# A minibinder against a Peptoniphilaceae monooxygenase

The starting design is an 84-residue minibinder against an antibiotic biosynthesis monooxygenase from Peptoniphilaceae. Its third and fourth helices lie across a helical face of the target, and its tail reaches toward the target's strands. Every structure and binding effect described here is computed, not measured.

Target sequence: MFLFNRKIFKEEDYKKALELIEELVKKSQAEKGCIVYKAFRDIDNKYGLCIYEEWDSKESLEAHQSTEHFKRIVPQISEIAYERSPLYRFEDLD

Starting binder: GPRMKFIKAAENFVAVVGEENEESYKEQNKVLKKIKKAEPEDTFVALATELGALAFEYIQKHGTKKARAKYEPFSDVFTEYIGQ

Backbone model:
């Protein structure tokens, strides 16, 4: 299961957004069932950050959303995000 | 909007919990009432995440066919709106 989202932050919030996302990435990578959890700078938007995720199962993704780091960090990111995409969900073509 | 889509999915799931387990229902419904009153985005997301965790725990412990049928659309809306 593959997921992608993009958020844009105001300049004054960008340092905090980086700190929050860095910790979220580090702790999420340590979870059982996490295959990929990686953040990227949006080349076309200076204050845009993207997260790509890959989980071995839907159950592992659901467990991720129940973790202490998710519960603590995600509300803070959501509060400071100036603009956000949906969380896009993908599966293999096969 | 997205909050109402989430709230409706949560209500449908919590209703099934109410048919199956009174203790779990009381806990989940208490959080659901707070979600319906939440104004700031961080407050809404925090409460929604708390309910998501309780719902996941319920499915792990009590995974009835009926509960799973309502959990699936709730989990999908949670992932779409809250997930990261």
């Amino acid at each position: 299961m593959f997921l992608f989202n993009r958020k844009i932050f105001k300049e004054e919030d960008y340092k905090k957004a980086l700190e929050l996302i860095e910790e979220l990435v580090k702790k999420s990578q340590a979870e059982k069932g996490c295959i990929v959890y990686k953040a990227f700078r949006d080349i076309d938007n200076k204050y845009g950050l993207c997260i790509y995720e890959e989980w071995d199962s839907k159950e592992s993704l659901e467990a991720h959303q129940s973790t202490e780091h998710f519960k603590r960090i995600v509300p803070q990111i959501s509060e400071i995000a100036y603009e956000r995409s949906p969380l896009y969900r993908f599966e293999d073509l096969d | 909007g997205p909050r109402m889509k989430f709230i409706k999915a949560a209500e449908n799931f919590v209703a099934v919990v109410g048919e199956e387990n009174e203790e779990s229902y009381k806990e989940q419904n208490k959080v659901l009432k707070k979600i319906k009153k939440a104004e700031p985005e961080d407050t809404f997301v925090a409460l929604a995440t708390e309910l998501g965790a309780l719902a996941f725990e319920y499915i792990q412990k009590h995974g009835t066919k009926k509960a799973r049928a309502k959990y699936e659309p709730f989990s999908d809306v949670f992932t779409e709106y809250i997930g990261q």

On binder helix 3, V45, A46 and T49 cover a hydrophobic patch around target F70, V74 and P75, while binder F56 rests on target E59, E62 and A63. On helix 4, binder D76 forms salt bridges with target K58 and R89. The binder's terminal Q84 hydrogen-bonds to target K7.

## Helix 3 and the tail

Trial 1. As a result of K33E+D42R, predicted affinity increases. Binder D42 places a negative charge beside target E79, whereas R42 forms a salt bridge with it and also packs against target P75 and Q76. Position 33 makes no lasting contact either way. Relieved repulsion and broader packing are plausible causes, though neither swap is tested alone. This design becomes the current lead.

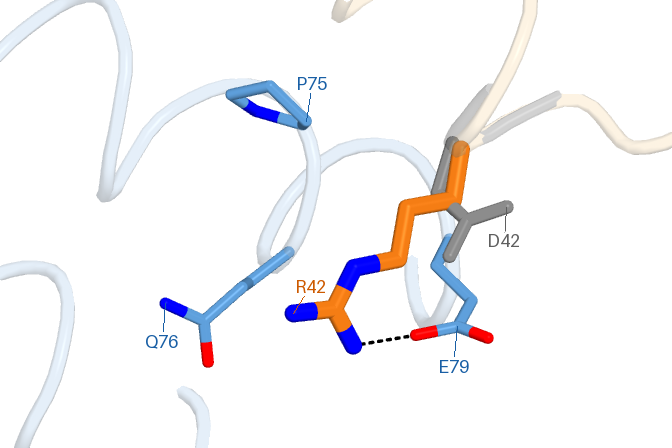
D42R beside target P75, Q76 and E79, with the old side chain gray, the new one orange and target residues blue. These views use one predicted model apiece and draw its polar contacts as dashes; the text goes by what most predictions agree on, which may be fewer bonds.

Trial 2. The prediction for Y71A+Q84L is strongly affinity-reducing. Alanine gives up the tyrosine's packing against target E62, and binder F56 loses target A63. L84 trades hydrogen bonds to target K7 and S78 for added packing with target L24 and I77. Losing the aromatic ring may loosen the helices' fit, but the swaps are not separated. Neither is kept.

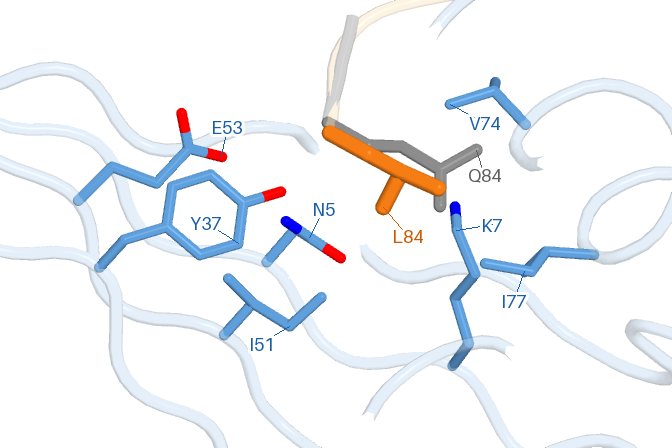
Q84L among target K7, Y37, V74 and I77.

Trial 3. T49I+E72D makes predicted binding stronger. Isoleucine keeps threonine's contacts with target F70 and K71 and reaches V74 and P75 too, as suits a larger nonpolar side chain on this patch. That gain presumably outweighs any cost at binder position 72, where the shorter aspartate loses the salt bridge to target K58 and sits near the like-charged target E62. Both swaps carry forward.

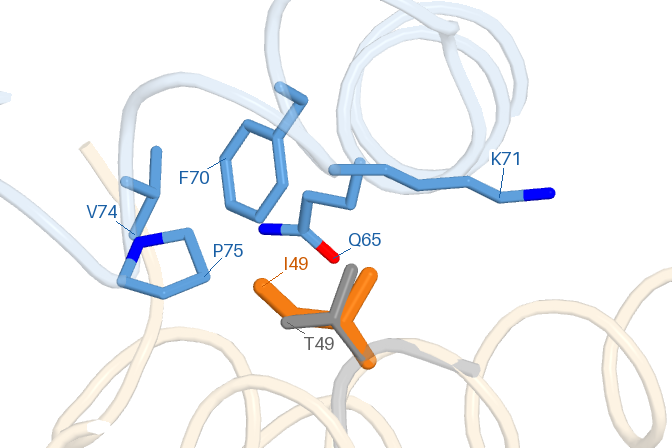
T49I against target F70, K71, V74 and P75.

Trial 4. V45A+E57D+F78L+Q84A is a predicted improvement on the current lead. Binder A45 keeps only target P75, L78 leaves target F70 and merely grazes Q65, and position 57 stays out of contact. A84 gives up glutamine's hydrogen bonds and lies against target F70 and V74. Meanwhile, binder E41 gains a hydrogen bond to target S78 and packing with E79, and the backbone of binder I82 bonds to target K7. Smaller side chains may let their neighbors settle closer, though no single swap can be credited. All four join the current lead.

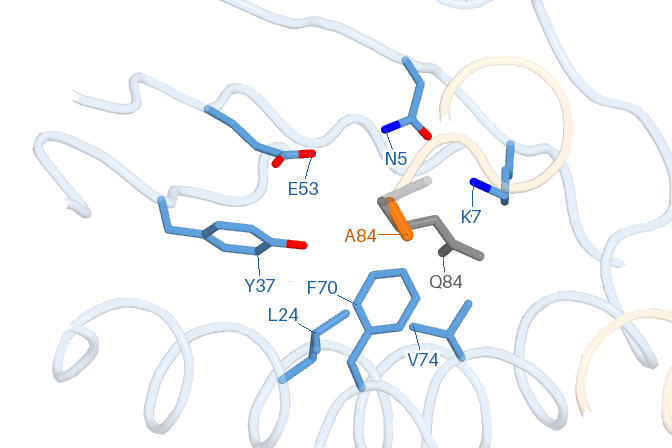
Q84A among target K7, Y37, F70 and V74.

Trial 5. With R42H+A45H+A46Q+Y81W, predicted affinity decreases sharply. H42 loses the salt bridge to target E79 and the packing with P75 and Q76. Q46 stays on target P75, while W81 loses the backbone hydrogen bond to target R84. H45 bonds to target S78 and R84, but binder E41 loses its hold on target S78 and E79, which suggests crowding. The swaps are dropped.

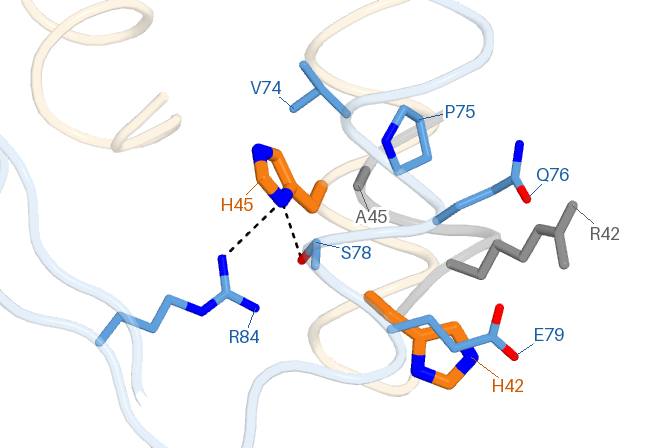
R42H and A45H near target P75, S78, E79 and R84.

Trial 6. A46K+A84N is modelled as strongly affinity-reducing. Lysine adds bulk and charge at target P75 without finding another partner. N84 leaves target F70 and V74 to hydrogen-bond with target N5 and E53, and backbone bonds from binder I82 to target K7 and from binder G83 to target N5 disappear. The new polar contacts may not repay the disturbance to the tail. The current lead stands.

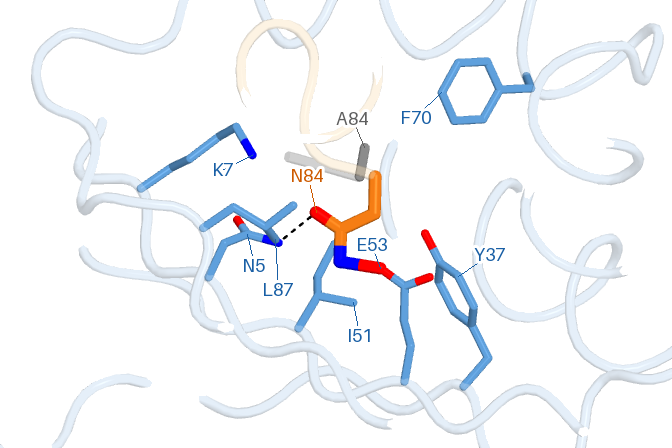
A84N among target N5, K7, E53 and F70.

## Along helix 3 and across to helix 4

Trial 7. A46I+F56K makes predicted binding much weaker. I46 touches target P75, as alanine does. The F56 ring spans target E59, E62 and A63, but lysine keeps only E62 and forms no salt bridge despite the acidic surroundings. This site appears to reward a broad packing surface more than opposite charge. Binder I49 also loses target V74, and despite new contacts from helix 4 and the tail, the pair is dropped.

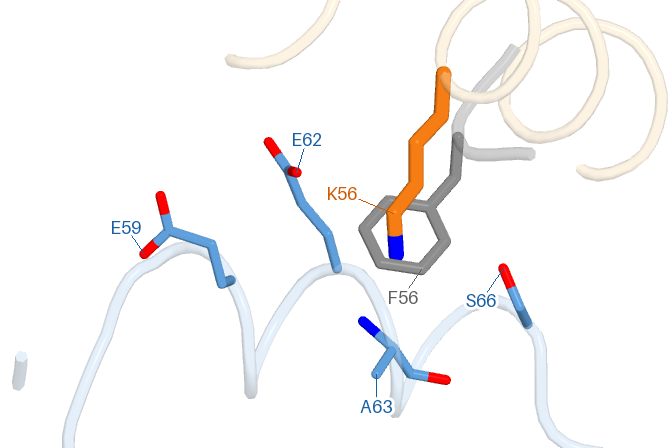
F56K against target E59, E62, A63 and S66.

Trial 8. G18K+R42L shows essentially no predicted change from the current lead. Position 18 stays out of contact. Leucine loses the salt bridge but preserves packing with target P75, Q76 and E79, and it removes a positive charge near target K16. Position 42 may therefore need packing and freedom from repulsion more than an ion pair. The current lead keeps G18 and R42.

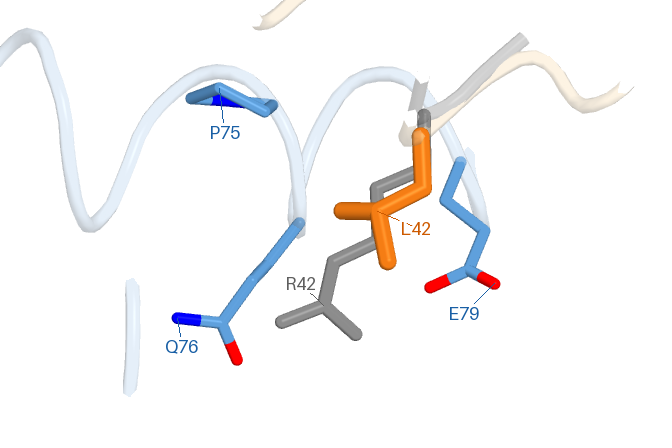
R42L beside target P75, Q76 and E79.

Trial 9. As a result of I49M+D76T, predicted affinity falls steeply. Flexible methionine replaces the branched side chain on the hydrophobic patch, and threonine cannot reproduce aspartate's salt bridges to target K58 and R89. Either could matter, but the variant cannot be placed reliably, so its contacts are unknown. It is set aside.

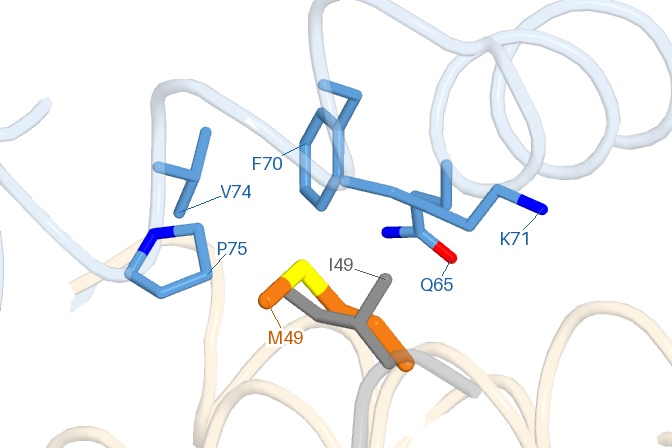
I49M with target F70, K71, V74 and P75.

Trial 10. F56L+D76H+E80Y+G83N is a large predicted regression from the current lead. It removes the F56 ring and the D76 charge, enlarges a residue that only brushes target L87, and replaces the glycine whose backbone bonds to target N5 and K7. No dependable binding geometry emerges to distinguish these effects, and nothing carries forward.

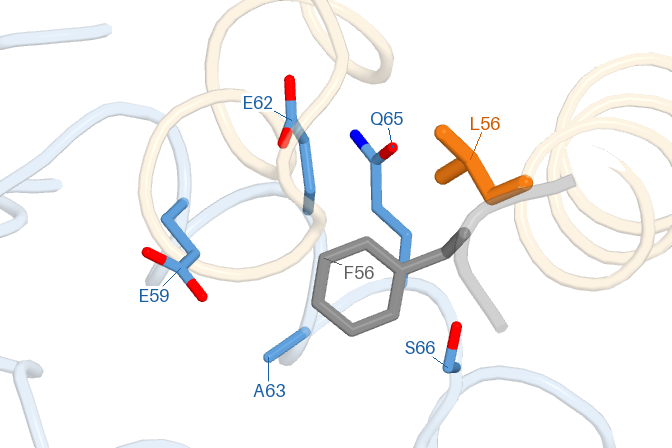
F56L laid onto the earlier design's pose, near target E59, E62 and A63.

Trial 11. With R42L+I49T, predicted affinity decreases. L42 again keeps its packing without the salt bridge. Threonine retains target F70 and K71 but loses V74 and P75, and the tail's backbone hydrogen bonds rearrange. Since R42L is tolerated in trial 8, reduced hydrophobic coverage at position 49 is the likelier cause. Neither swap is kept.

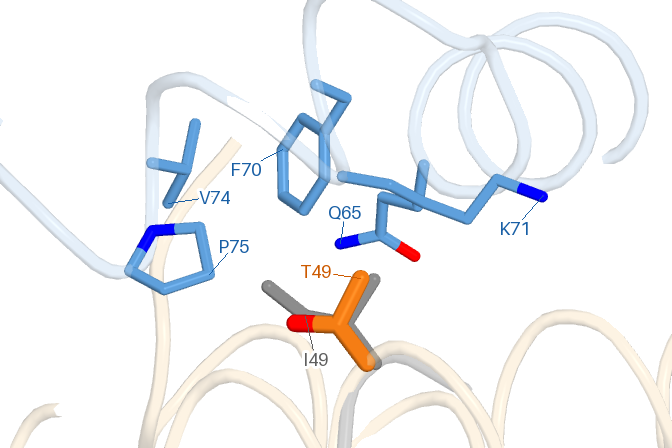
I49T against target F70, K71, V74 and P75.

## The charged edges

Trial 12. The prediction for E41K+F56H is strongly affinity-reducing. Binder E41 hydrogen-bonds to target S78 and pairs with target R84, whereas lysine reverses the charge and only skims the surface. The smaller H56 ring keeps target E62 and A63 but loses E59. Binder Q60, S75 and I82 also lose hydrogen bonds. Both ends of helix 3 seem to loosen, and the current lead stands.

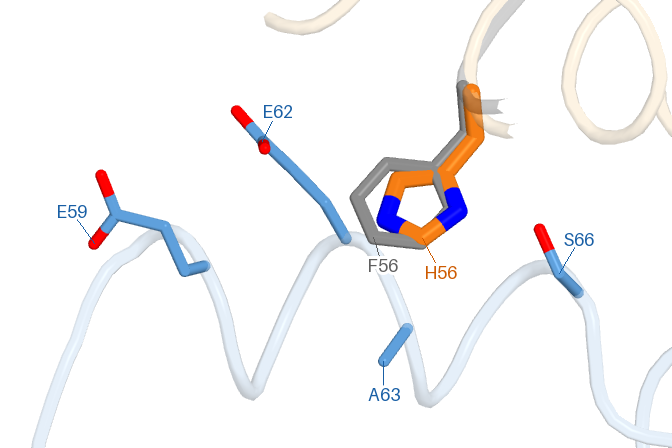
F56H against target E59, E62, A63 and S66.

Trial 13. E41D+D72E+D76N+E80F makes predicted binding much weaker. D41 has less reach toward target S78 and R84, and N76 lacks the charge that complements target K58 and R89. E72 restores the starting residue, while F80 adds a ring at the margin. The modelled placement is too uncertain for contacts to explain the result, and the variant is dropped.

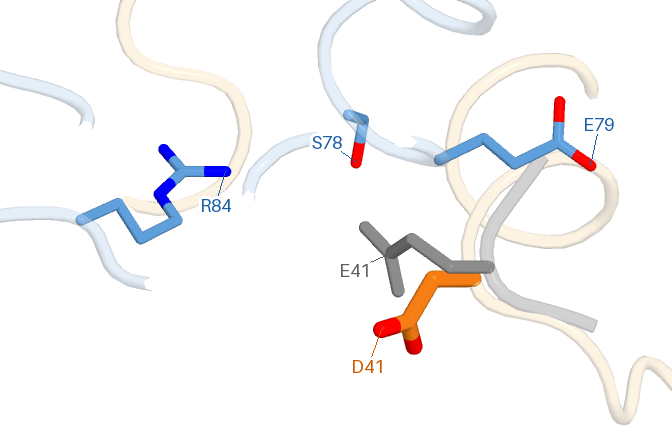
E41D with target S78, E79 and R84.

Trial 14. A46W+D76E is a large computed step back from the current lead. Tryptophan still contacts only target P75, and binder E41 loses its hydrogen bond to target S78. E76 keeps the salt bridge to target K58, which binder D72 now also engages, but loses target R89. Length may matter alongside charge at position 76, although the tryptophan's bulk could also be responsible. Neither is kept.

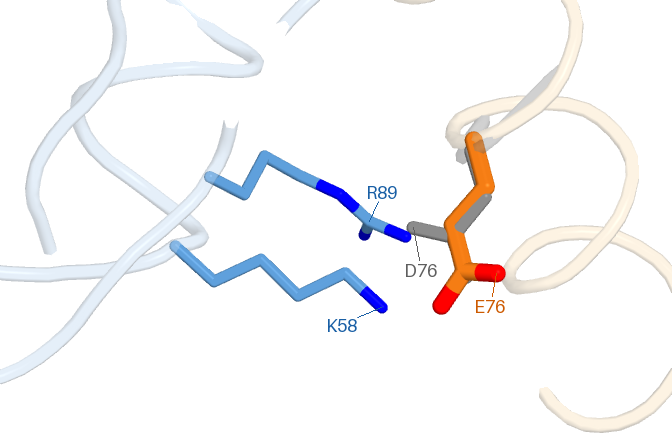
D76E beside target K58 and R89.

## The hydrophobic patch and its neighbors

Trial 15. As a result of A46V+I49P, expected affinity drops sharply. Valine stays on target P75, but proline keeps only target F70 from isoleucine's contacts, and binder E41 loses target S78 and E79. Proline lacks the backbone amide hydrogen that a helix relies on, so it may distort helix 3 as well. The current lead is unchanged.

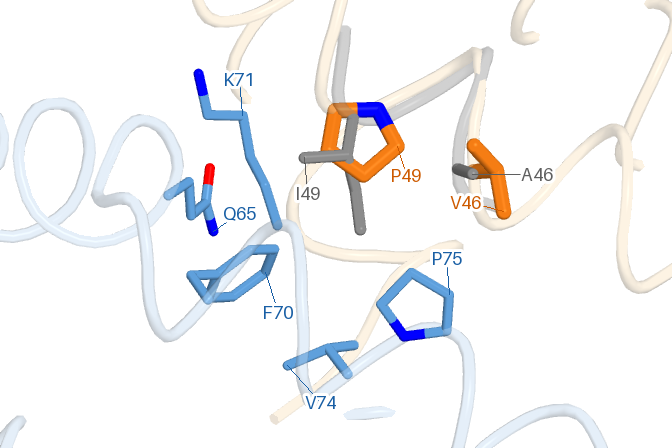
I49P and A46V near target F70, K71, V74 and P75.

Trial 16. L78I+E80M is modelled as strongly affinity-reducing. Binder L78 and E80 only graze target Q65 and L87, respectively, and the variant has no reliable placement, so contacts do not explain the loss. Isoleucine's branching near the backbone might fit helix 4 poorly. Both swaps are dropped.

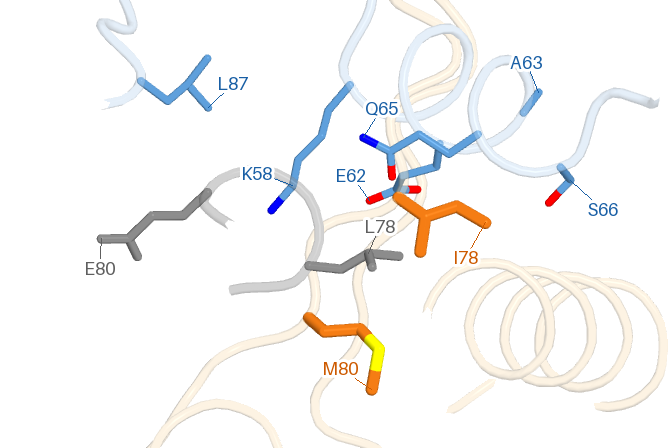
L78I and E80M laid onto the earlier design's pose, near target E62, Q65 and L87.

Trial 17. D72E+A84L leaves predicted binding about the same. E72 recovers the salt bridge to target K58. L84 packs with target K7, L24, V74 and I77 but leaves F70, and binder G83 loses its backbone bond to target K7. Gains and losses may cancel, and leucine's tolerance here points toward Y71A as the trouble in trial 2. The current lead stays.

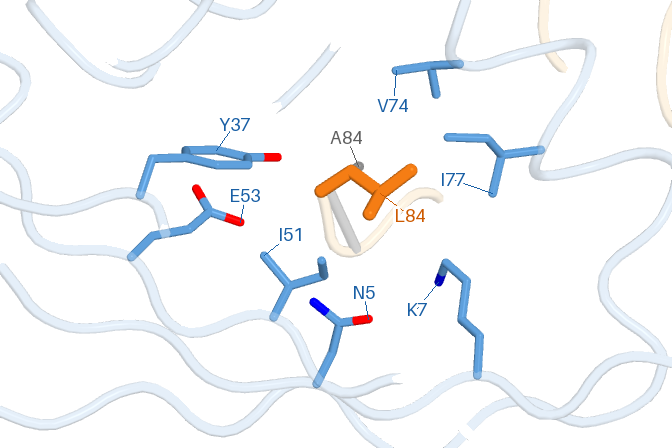
A84L among target K7, Y37, V74 and I77.

Trial 18. A45K+Y71I+D76R+L78Y is a large predicted regression from the current lead. It puts a long charged residue where alanine meets target P75, removes the ring on target E62, and enlarges binder position 78. R76 would also bring a positive charge toward target K58 and R89. Repulsion is plausible, but without a trustworthy pose the cause stays open. None of these swaps is kept.

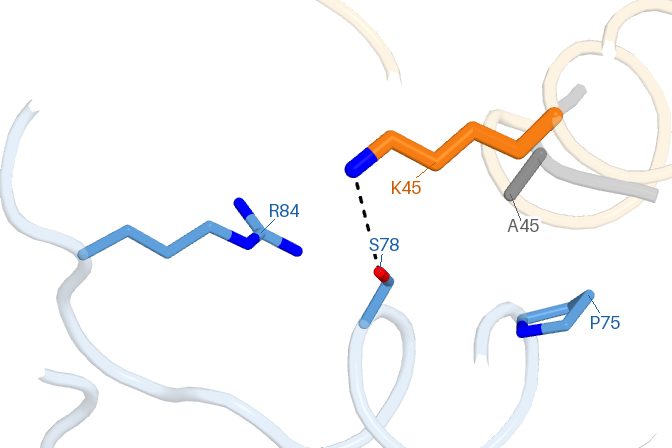
A45K with target P75, S78 and R84.

## The whole interface

The best design is the one from trial 4, carrying K33E+D42R+V45A+T49I+E57D+E72D+F78L+Q84A. It is predicted to bind far better than the starting design, with a confidently modelled interface.

Final binder: GPRMKFIKAAENFVAVVGEENEESYKEQNKVLEKIKKAEPERTFAALAIELGALAFDYIQKHGTKKARAKYDPFSDVLTEYIGA

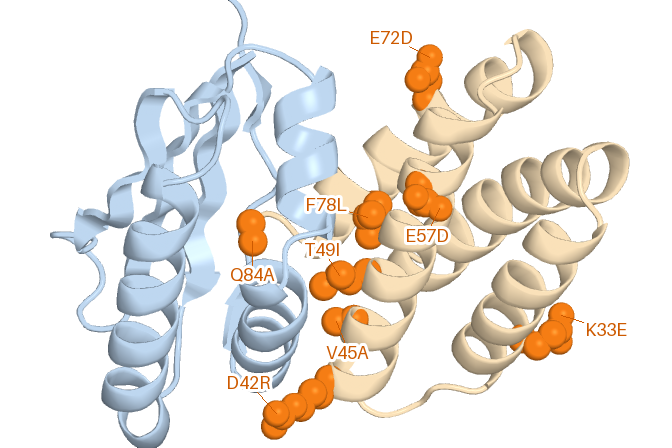
The final complex, with the target pale blue, the binder pale orange and side chains that differ from the start shown as orange spheres.

The predictions favor a hydrophobic center with matched charges at its edges, although every trial combines swaps, so each preference is an inference. On binder helix 3, they favor isoleucine at 49 over target F70, V74 and P75, small residues at 45 and 46, and phenylalanine at 56. Glutamate at 41 suits target S78 and R84, while 42 accepts arginine or leucine beside target E79. On helix 4, they favor tyrosine at 71 and aspartate at 76, which reaches both target K58 and R89. The tail does well with glycine at 83 and alanine or leucine at 84.

The predictions argue against an acid at binder position 42, a reversed charge at 41 or 76, extra bulk at 45 or 46, proline within helix 3, and polar tail contacts gained at the expense of packing and backbone hydrogen bonds.